An asparagine in a helix of the target, a DUF86 domain-containing protein, is a useful landmark for this site: in the starting design it meets both an arginine and a tryptophan of the binder. The binder is a helical minibinder of 63 residues. All structures and binding outcomes here come from computed predictions of the interface, and none has been checked by experiment.

Target sequence: MKEEDRVYLKHILDAISTIEQYVGSSSYDEFLGNRLLQDGVIRQIQIIGEASKKLSSELKQKYPQIPWKDIVGMRDKIVHDYLGVDPEVVWKTISGNIPEFKKEVSLLMEMES

Starting design: SREELIERRHELVRRRWTLIRMLMFNDFSLDGSGMTREEVEAELEEVDRELDEVEAALEAMAQ

Co-folded model of the target and the binder:
Amino acid sequence: MKEEDRVYLKHILDAISTIEQYVGSSSYDEFLGNRLLQDGVIRQIQIIGEASKKLSSELKQKYPQIPWKDIVGMRDKIVHDYLGVDPEVVWKTISGNIPEFKKEVSLLMEMES
Amino acid sequence: SREELIERRHELVRRRWTLIRMLMFNDFSLDGSGMTREEVEAELEEVDRELDEVEAALEAMAQ
Repeated sequence: MKEEDRVYLKHILDAISTIEQYVGSSSYDEFLGNRLLQDGVIRQIQIIGEASKKLSSELKQKYPQIPWKDIVGMRDKIVHDYLGVDPEVVWKTISGNIPEFKKEVSLLMEMES
Repeated sequence: SREELIERRHELVRRRWTLIRMLMFNDFSLDGSGMTREEVEAELEEVDRELDEVEAALEAMAQ
């Protein structure tokens, strides 16, 4: 694995950890009522997508089960239509998709070590 | 078989991302189905339930 890819994968995991720290034990209703929290989480999702975009094609082709295009696509939505980003969908993303992605990236890092 | 469960898990994860994209982009024609938002949300719950079942089955096979 290229060292640049390792750096970007670490950025991905750091951004996920930051989401986890920001959310903490917040309920869904607390998340929906907290614009600062929403904006912070959305920024971290954007960082995840940007780092994922910079990963080598070689690495992404080796792990096609990881939905790289979807993750990059979320970043594209945020950059081009931030006002259209629905915090309810953000919550669904960080509650289900991001945890699964974290598992896959962590396993990838272990396999490439 | 373990391989069948792993393949099914990957399918479910991919489907979950498709459903999330439909919700995020407010575009319910991504897979050509023309689903309503309520149908997408219902399928998302079904995907999550099946993911739990697949994960439990994989965990049981590892013992």

Every residue numbered 65 or higher below is the target's, and every lower number is the binder's. Helix 1 of the binder supplies most of the contacts. R16 hydrogen-bonds to the landmark, N97, while W17 lies against P67, D70, I71, M74 and N97, and I20, L23 and M24 gather around V89. From helix 2, R37 forms a salt bridge with D86 and L44 rests on K92.

The first mutant changes R to Q at position 16 and W to M at position 17. Computed against the starting design, it is strongly negative for binding. No reliable bound arrangement emerges, so only the old contacts can guide us. Glutamine has less reach than arginine and methionine lacks tryptophan's broad ring, and either loss could be responsible.

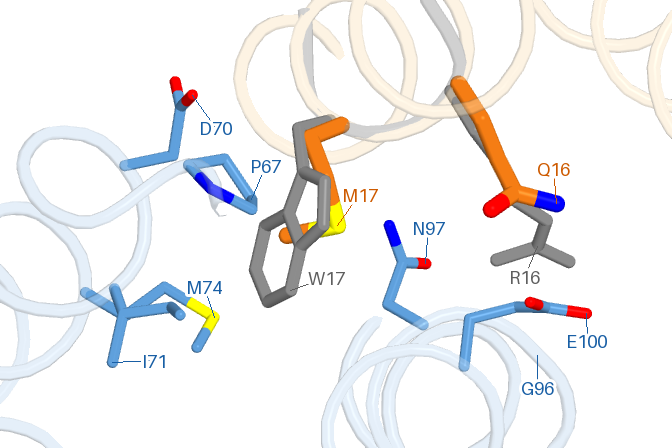
R to Q at position 16 and W to M at position 17 are overlaid on the earlier pose, with old side chains gray, new ones orange, and target residues such as I71, M74 and N97 blue. Here and below, any dashes link polar atoms that lie close in one sampled model; the text counts only contacts that most of the models share.

With W to H at position 17 alone, predicted affinity falls sharply. Again the binder cannot be placed with confidence. Histidine is aromatic but smaller and more polar, and probably cannot cover the nonpolar surface of P67, I71 and M74.

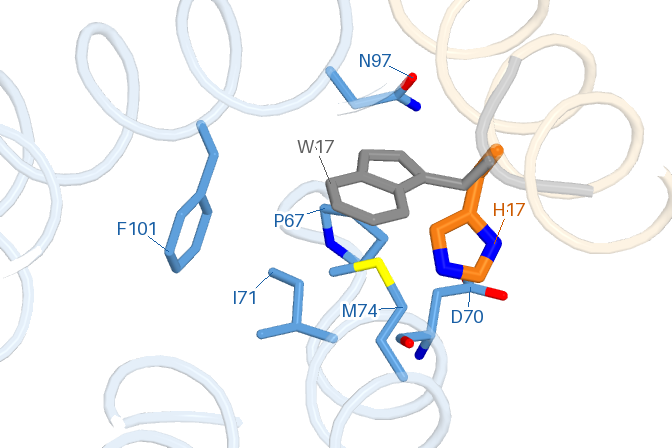
W to H at position 17 is overlaid on the earlier pose beside target P67, I71, M74 and F101.

Changing I to M at position 20 and F to Y at position 25 seems to hurt predicted binding. M20 keeps the contact with K92 but loses V89. Y25 stays against K77 and adds a hydrogen bond to the backbone of G73. The lost packing may outweigh the new bond, though the two effects cannot be separated.

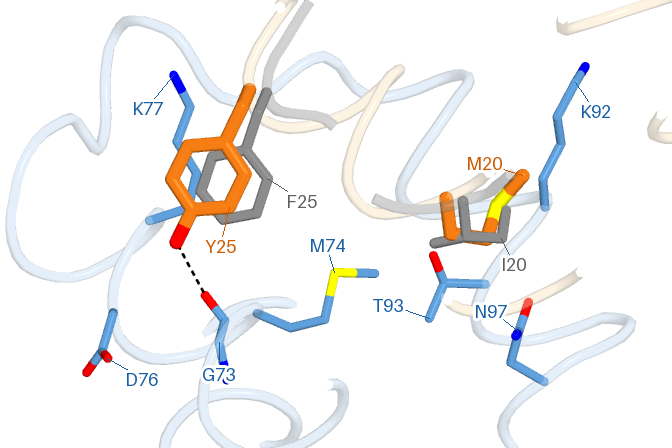
I to M at position 20 and F to Y at position 25 appear with target G73, K77 and K92.

Next come R to K at position 16 and E to D at position 55, and the computed result is negative for binding. R16 hydrogen-bonds to N97 and the K92 backbone; K16 still lies along G96 and N97 but bonds to the G96 backbone instead. On helix 2, D55 remains near the like-charged E100. The contacts suggest that a positive charge alone cannot replace arginine's forked set of hydrogen-bond donors.

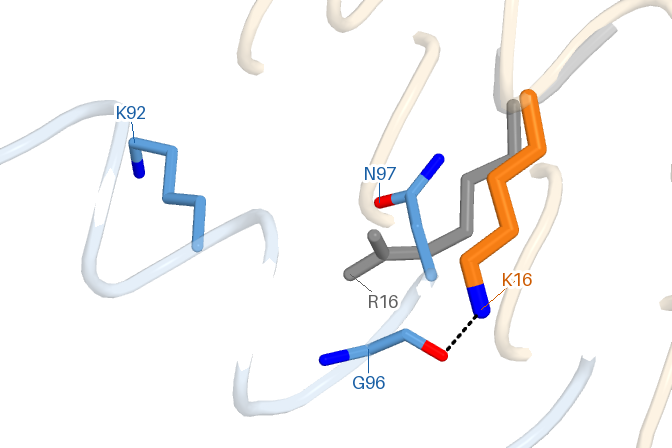
R to K at position 16 is shown with target K92, G96 and N97.

For V to H at position 13, on helix 1, predicted affinity goes up. Valine hardly reaches E100, whereas histidine settles against it. A longer, polar side chain is plausibly a better neighbor for glutamate. This mutant replaces the starting design as the best design so far.

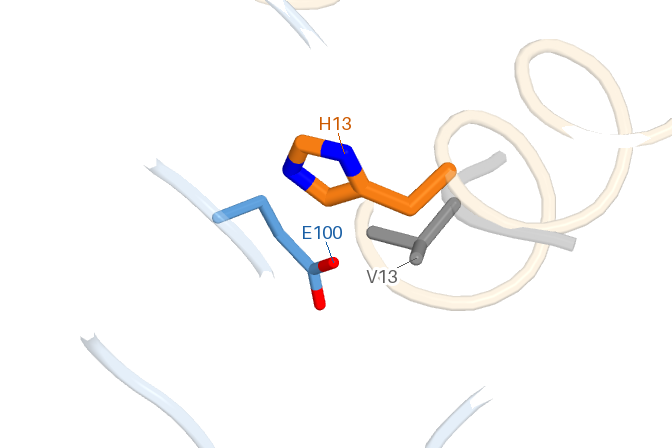
V to H at position 13 is shown next to target E100.

The substitution of M to E at position 24 seems to hurt modelled binding badly. Methionine lies against K77 and V89, but the mutant has no dependable pose. Glutamate might look like a partner for K77, yet the cost of placing a charge beside the nonpolar V89 probably dominates.

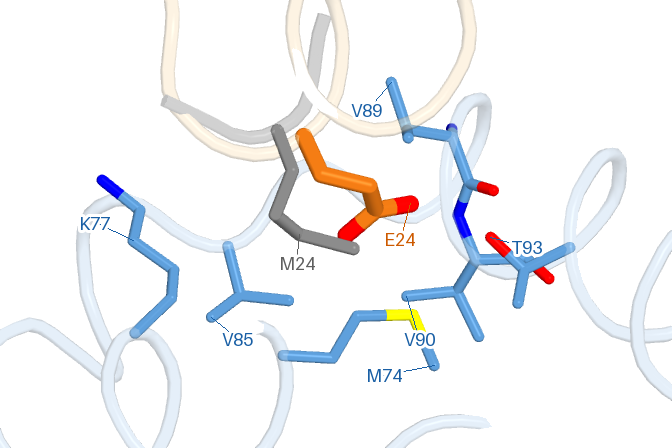
M to E at position 24 is overlaid on the earlier pose among target M74, K77, V89 and V90.

Together, R to H at position 21 and F to T at position 25 compute as positive for binding. Position 21 trades its salt bridge with D70 for a hydrogen bond and now also touches G73, while T25 keeps the contact with K77. The rest of helix 1 adjusts: R14 meets Q65, T18 hydrogen-bonds to D70, W17 leaves D70 and reaches F101, and M24 loses its backbone hydrogen bond to K77. The smaller side chains may let the helix seat better. Both substitutions are carried forward.

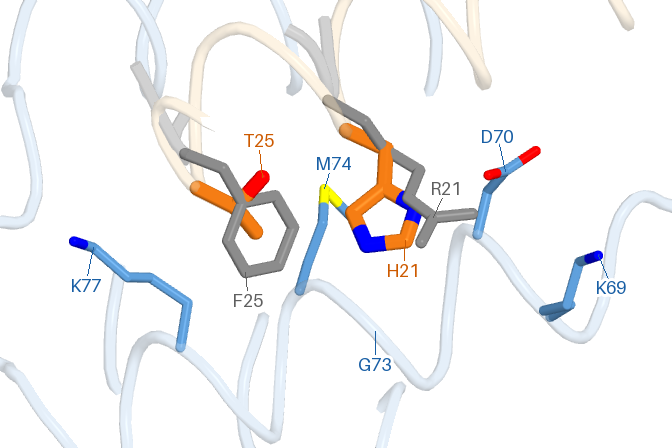
R to H at position 21 and F to T at position 25 appear with target D70, G73 and K77.

With E to D at position 45, predicted affinity is about level. Neither side chain at this helix 2 position makes lasting contact with the target, which likely explains the indifference. E45 stays.

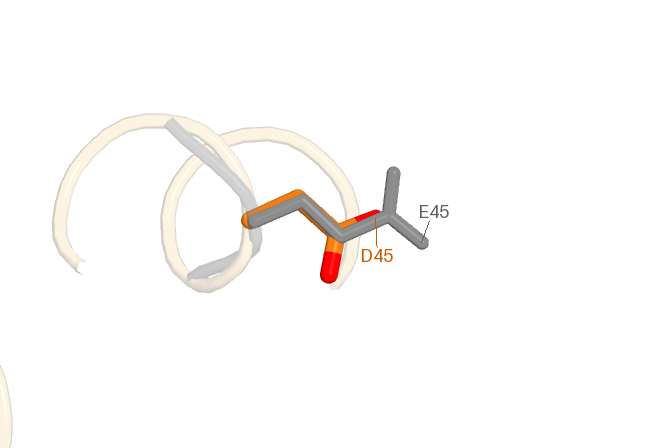
E to D at position 45 is shown, with no target residue near enough to draw.

Substituting R to W at position 16 and L to Y at position 23 seems to do severe harm to predicted binding. No convincing complex is modelled. Tryptophan is unlikely to reproduce arginine's hydrogen bonds, and tyrosine may crowd V89 where leucine fits, so either could be at fault.

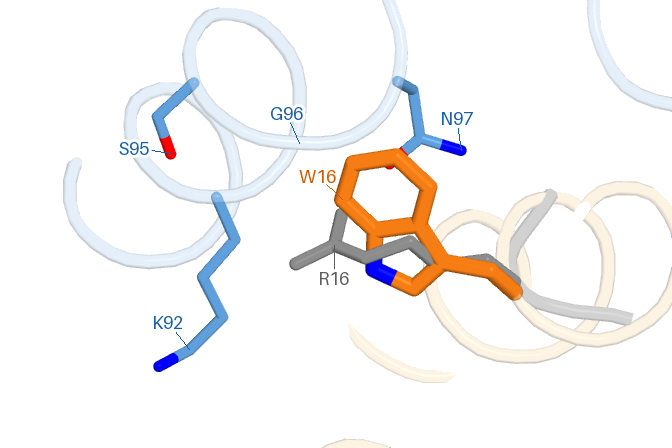
R to W at position 16 is overlaid on the earlier pose near target K92, G96 and N97.

The mutant with H to L at position 13 and R to D at position 37 computes as strongly negative against the best design so far. L13 still touches E100, though it offers the acid no polar group. D37 loses the salt bridge to D86 and finds no other steady partner. Replacing an attractive charge with a like one is a plausible cause, but leucine may share the blame.

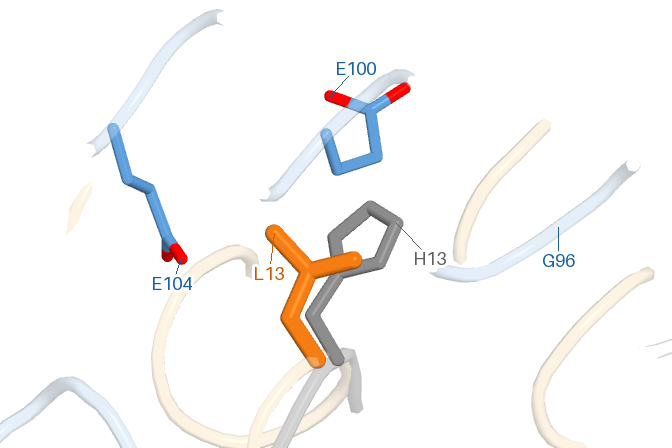
H to L at position 13 is shown with target G96, E100 and E104.

For R to S at position 14 and I to T at position 20, predicted affinity rises. S14 gives up the contact with Q65. I20 lies against V89, K92 and T93, whereas T20 rests on N97 and hydrogen-bonds to it. Threonine keeps a branched shape and adds a hydroxyl suited to the asparagine amide. Elsewhere, W17 regains D70 and M24 reaches V90, while T18 loses its bond to D70 and T25 leaves K77. The new bond is an appealing explanation, but it is not tested alone. Both substitutions join the best design so far.

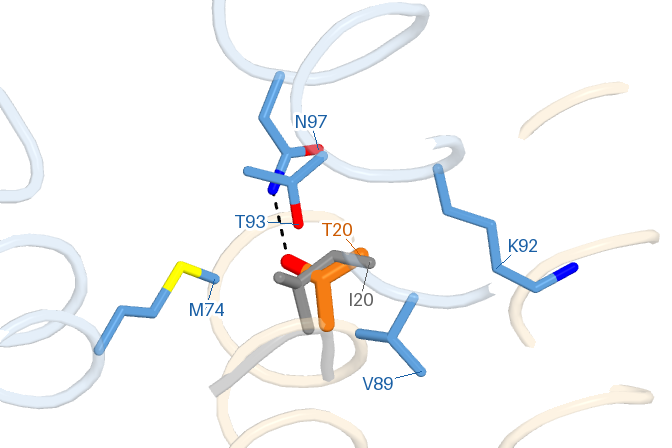
I to T at position 20 is shown with target V89, K92, T93 and N97.

On its own, R to Q at position 16 seems to weaken predicted binding. Glutamine still lies against G96 and N97, but the hydrogen bonds to N97 and the K92 backbone disappear. New contacts from T20 to M74 and T93 do not compensate, which suggests that those bonds are much of arginine's value.

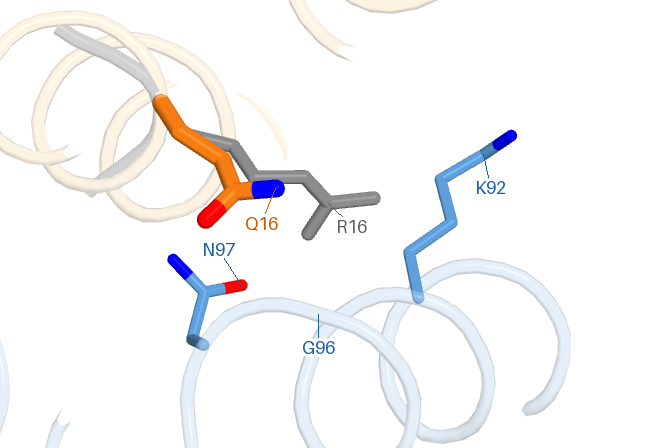
R to Q at position 16 is shown beside target K92, G96 and N97.

The computed effect of L to D at position 44 is strongly negative for binding. Leucine's packing against K92 becomes a salt bridge, which sounds attractive. H13 also gains a hydrogen bond to E100, and T20 touches M74. However, R16 shifts to bond with the G96 backbone, letting go of the K92 backbone and of N97 entirely. Lysine has a long hydrocarbon stem, and leucine against it may help keep this region in register.

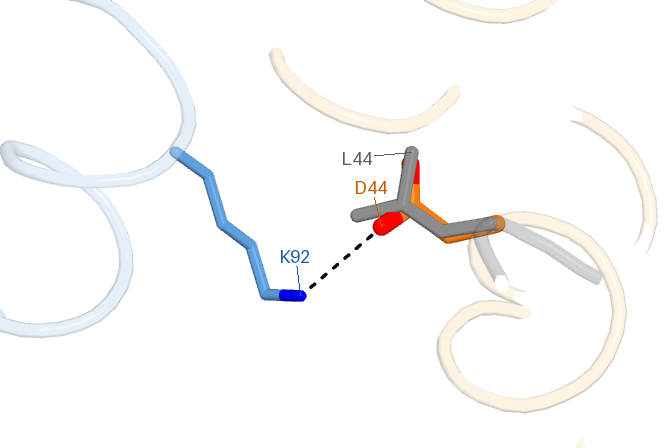
L to D at position 44 is shown beside target K92.

With H to I at position 10 and T to R at position 20, predicted affinity drops steeply. Beforehand, H10 touches the loop residue Q65 and T20 bonds to N97; afterward, the binder's placement is uncertain. Arginine may be too long for the space threonine occupies, although position 10 could contribute.

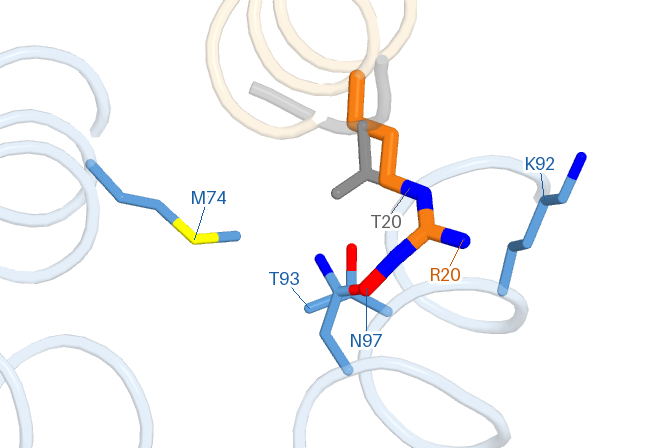
T to R at position 20 is shown with target M74, K92, T93 and N97.

Changing W to D at position 17 and M to W at position 24 seems to damage modelled binding heavily. No trustworthy pose is found. Aspartate would bring a charge to the largely nonpolar patch that W17 covers, and a rigid ring may not fit where the flexible M24 meets M74, K77, V89 and V90.

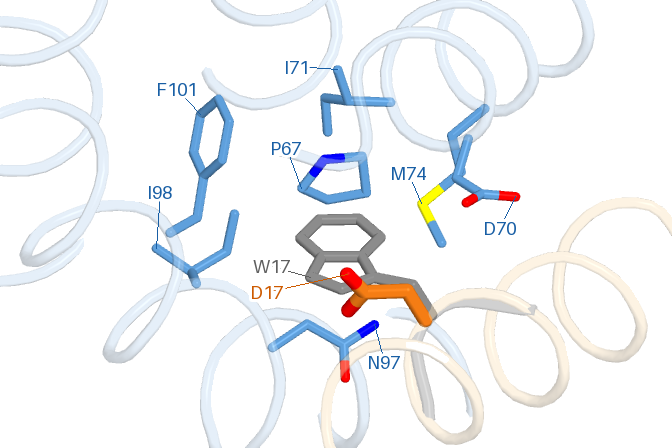
W to D at position 17 is overlaid on the earlier pose among target P67, I71, M74 and F101.

The pairing of T to I at position 20 and R to H at position 37 computes as negative for binding. I20 touches K92, T93 and N97 but cannot supply the side-chain hydrogen bond, and H37 no longer engages D86. Each substitution removes a polar interaction, and both losses may matter.

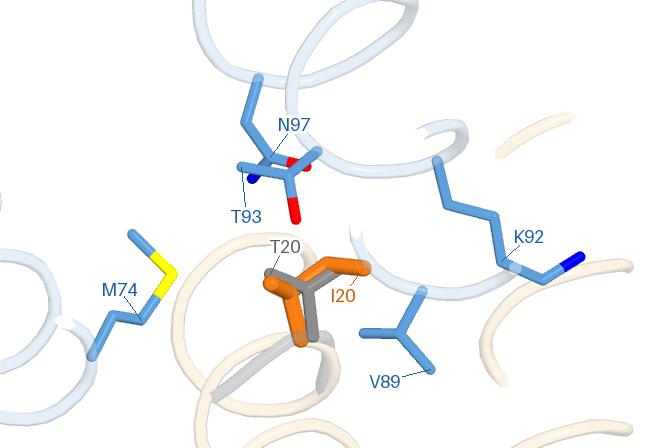
T to I at position 20 is shown with target K92, T93 and N97.

The best design overall carries V to H at position 13, R to S at position 14, I to T at position 20, R to H at position 21 and F to T at position 25. It is predicted to bind far better than the start, with a confidently modelled interface.

Final design: SREELIERRHELHSRRWTLTHMLMTNDFSLDGSGMTREEVEAELEEVDRELDEVEAALEAMAQ

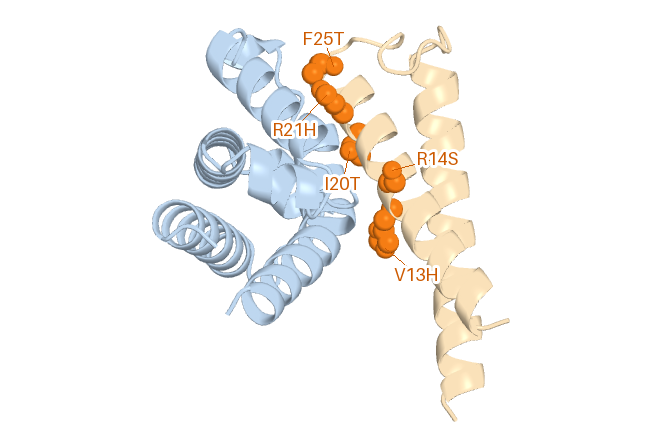
The whole final complex shows the target in pale blue, the binder in pale orange, and side chains that differ from the start as orange spheres.

For this target, the predictions favor a nonpolar center: a large aromatic tryptophan at position 17 over P67, I71, M74 and F101, and a flexible methionine at position 24 against M74, V89 and V90. Leucine at 44 covers K92 and, on weaker evidence, leucine at 23 suits V89. Around that center they favor well-placed polar groups, most clearly arginine at 16 for N97 and the K92 backbone, and histidine at 13 beside E100. Threonine at 20 for N97, histidine at 21 for D70 and arginine at 37 for D86 are supported only by paired substitutions. The predictions argue against shrinking position 17, replacing R16, putting long side chains at 20, or exchanging nonpolar packing at 24 or 44 for an acid, even with a target lysine next door.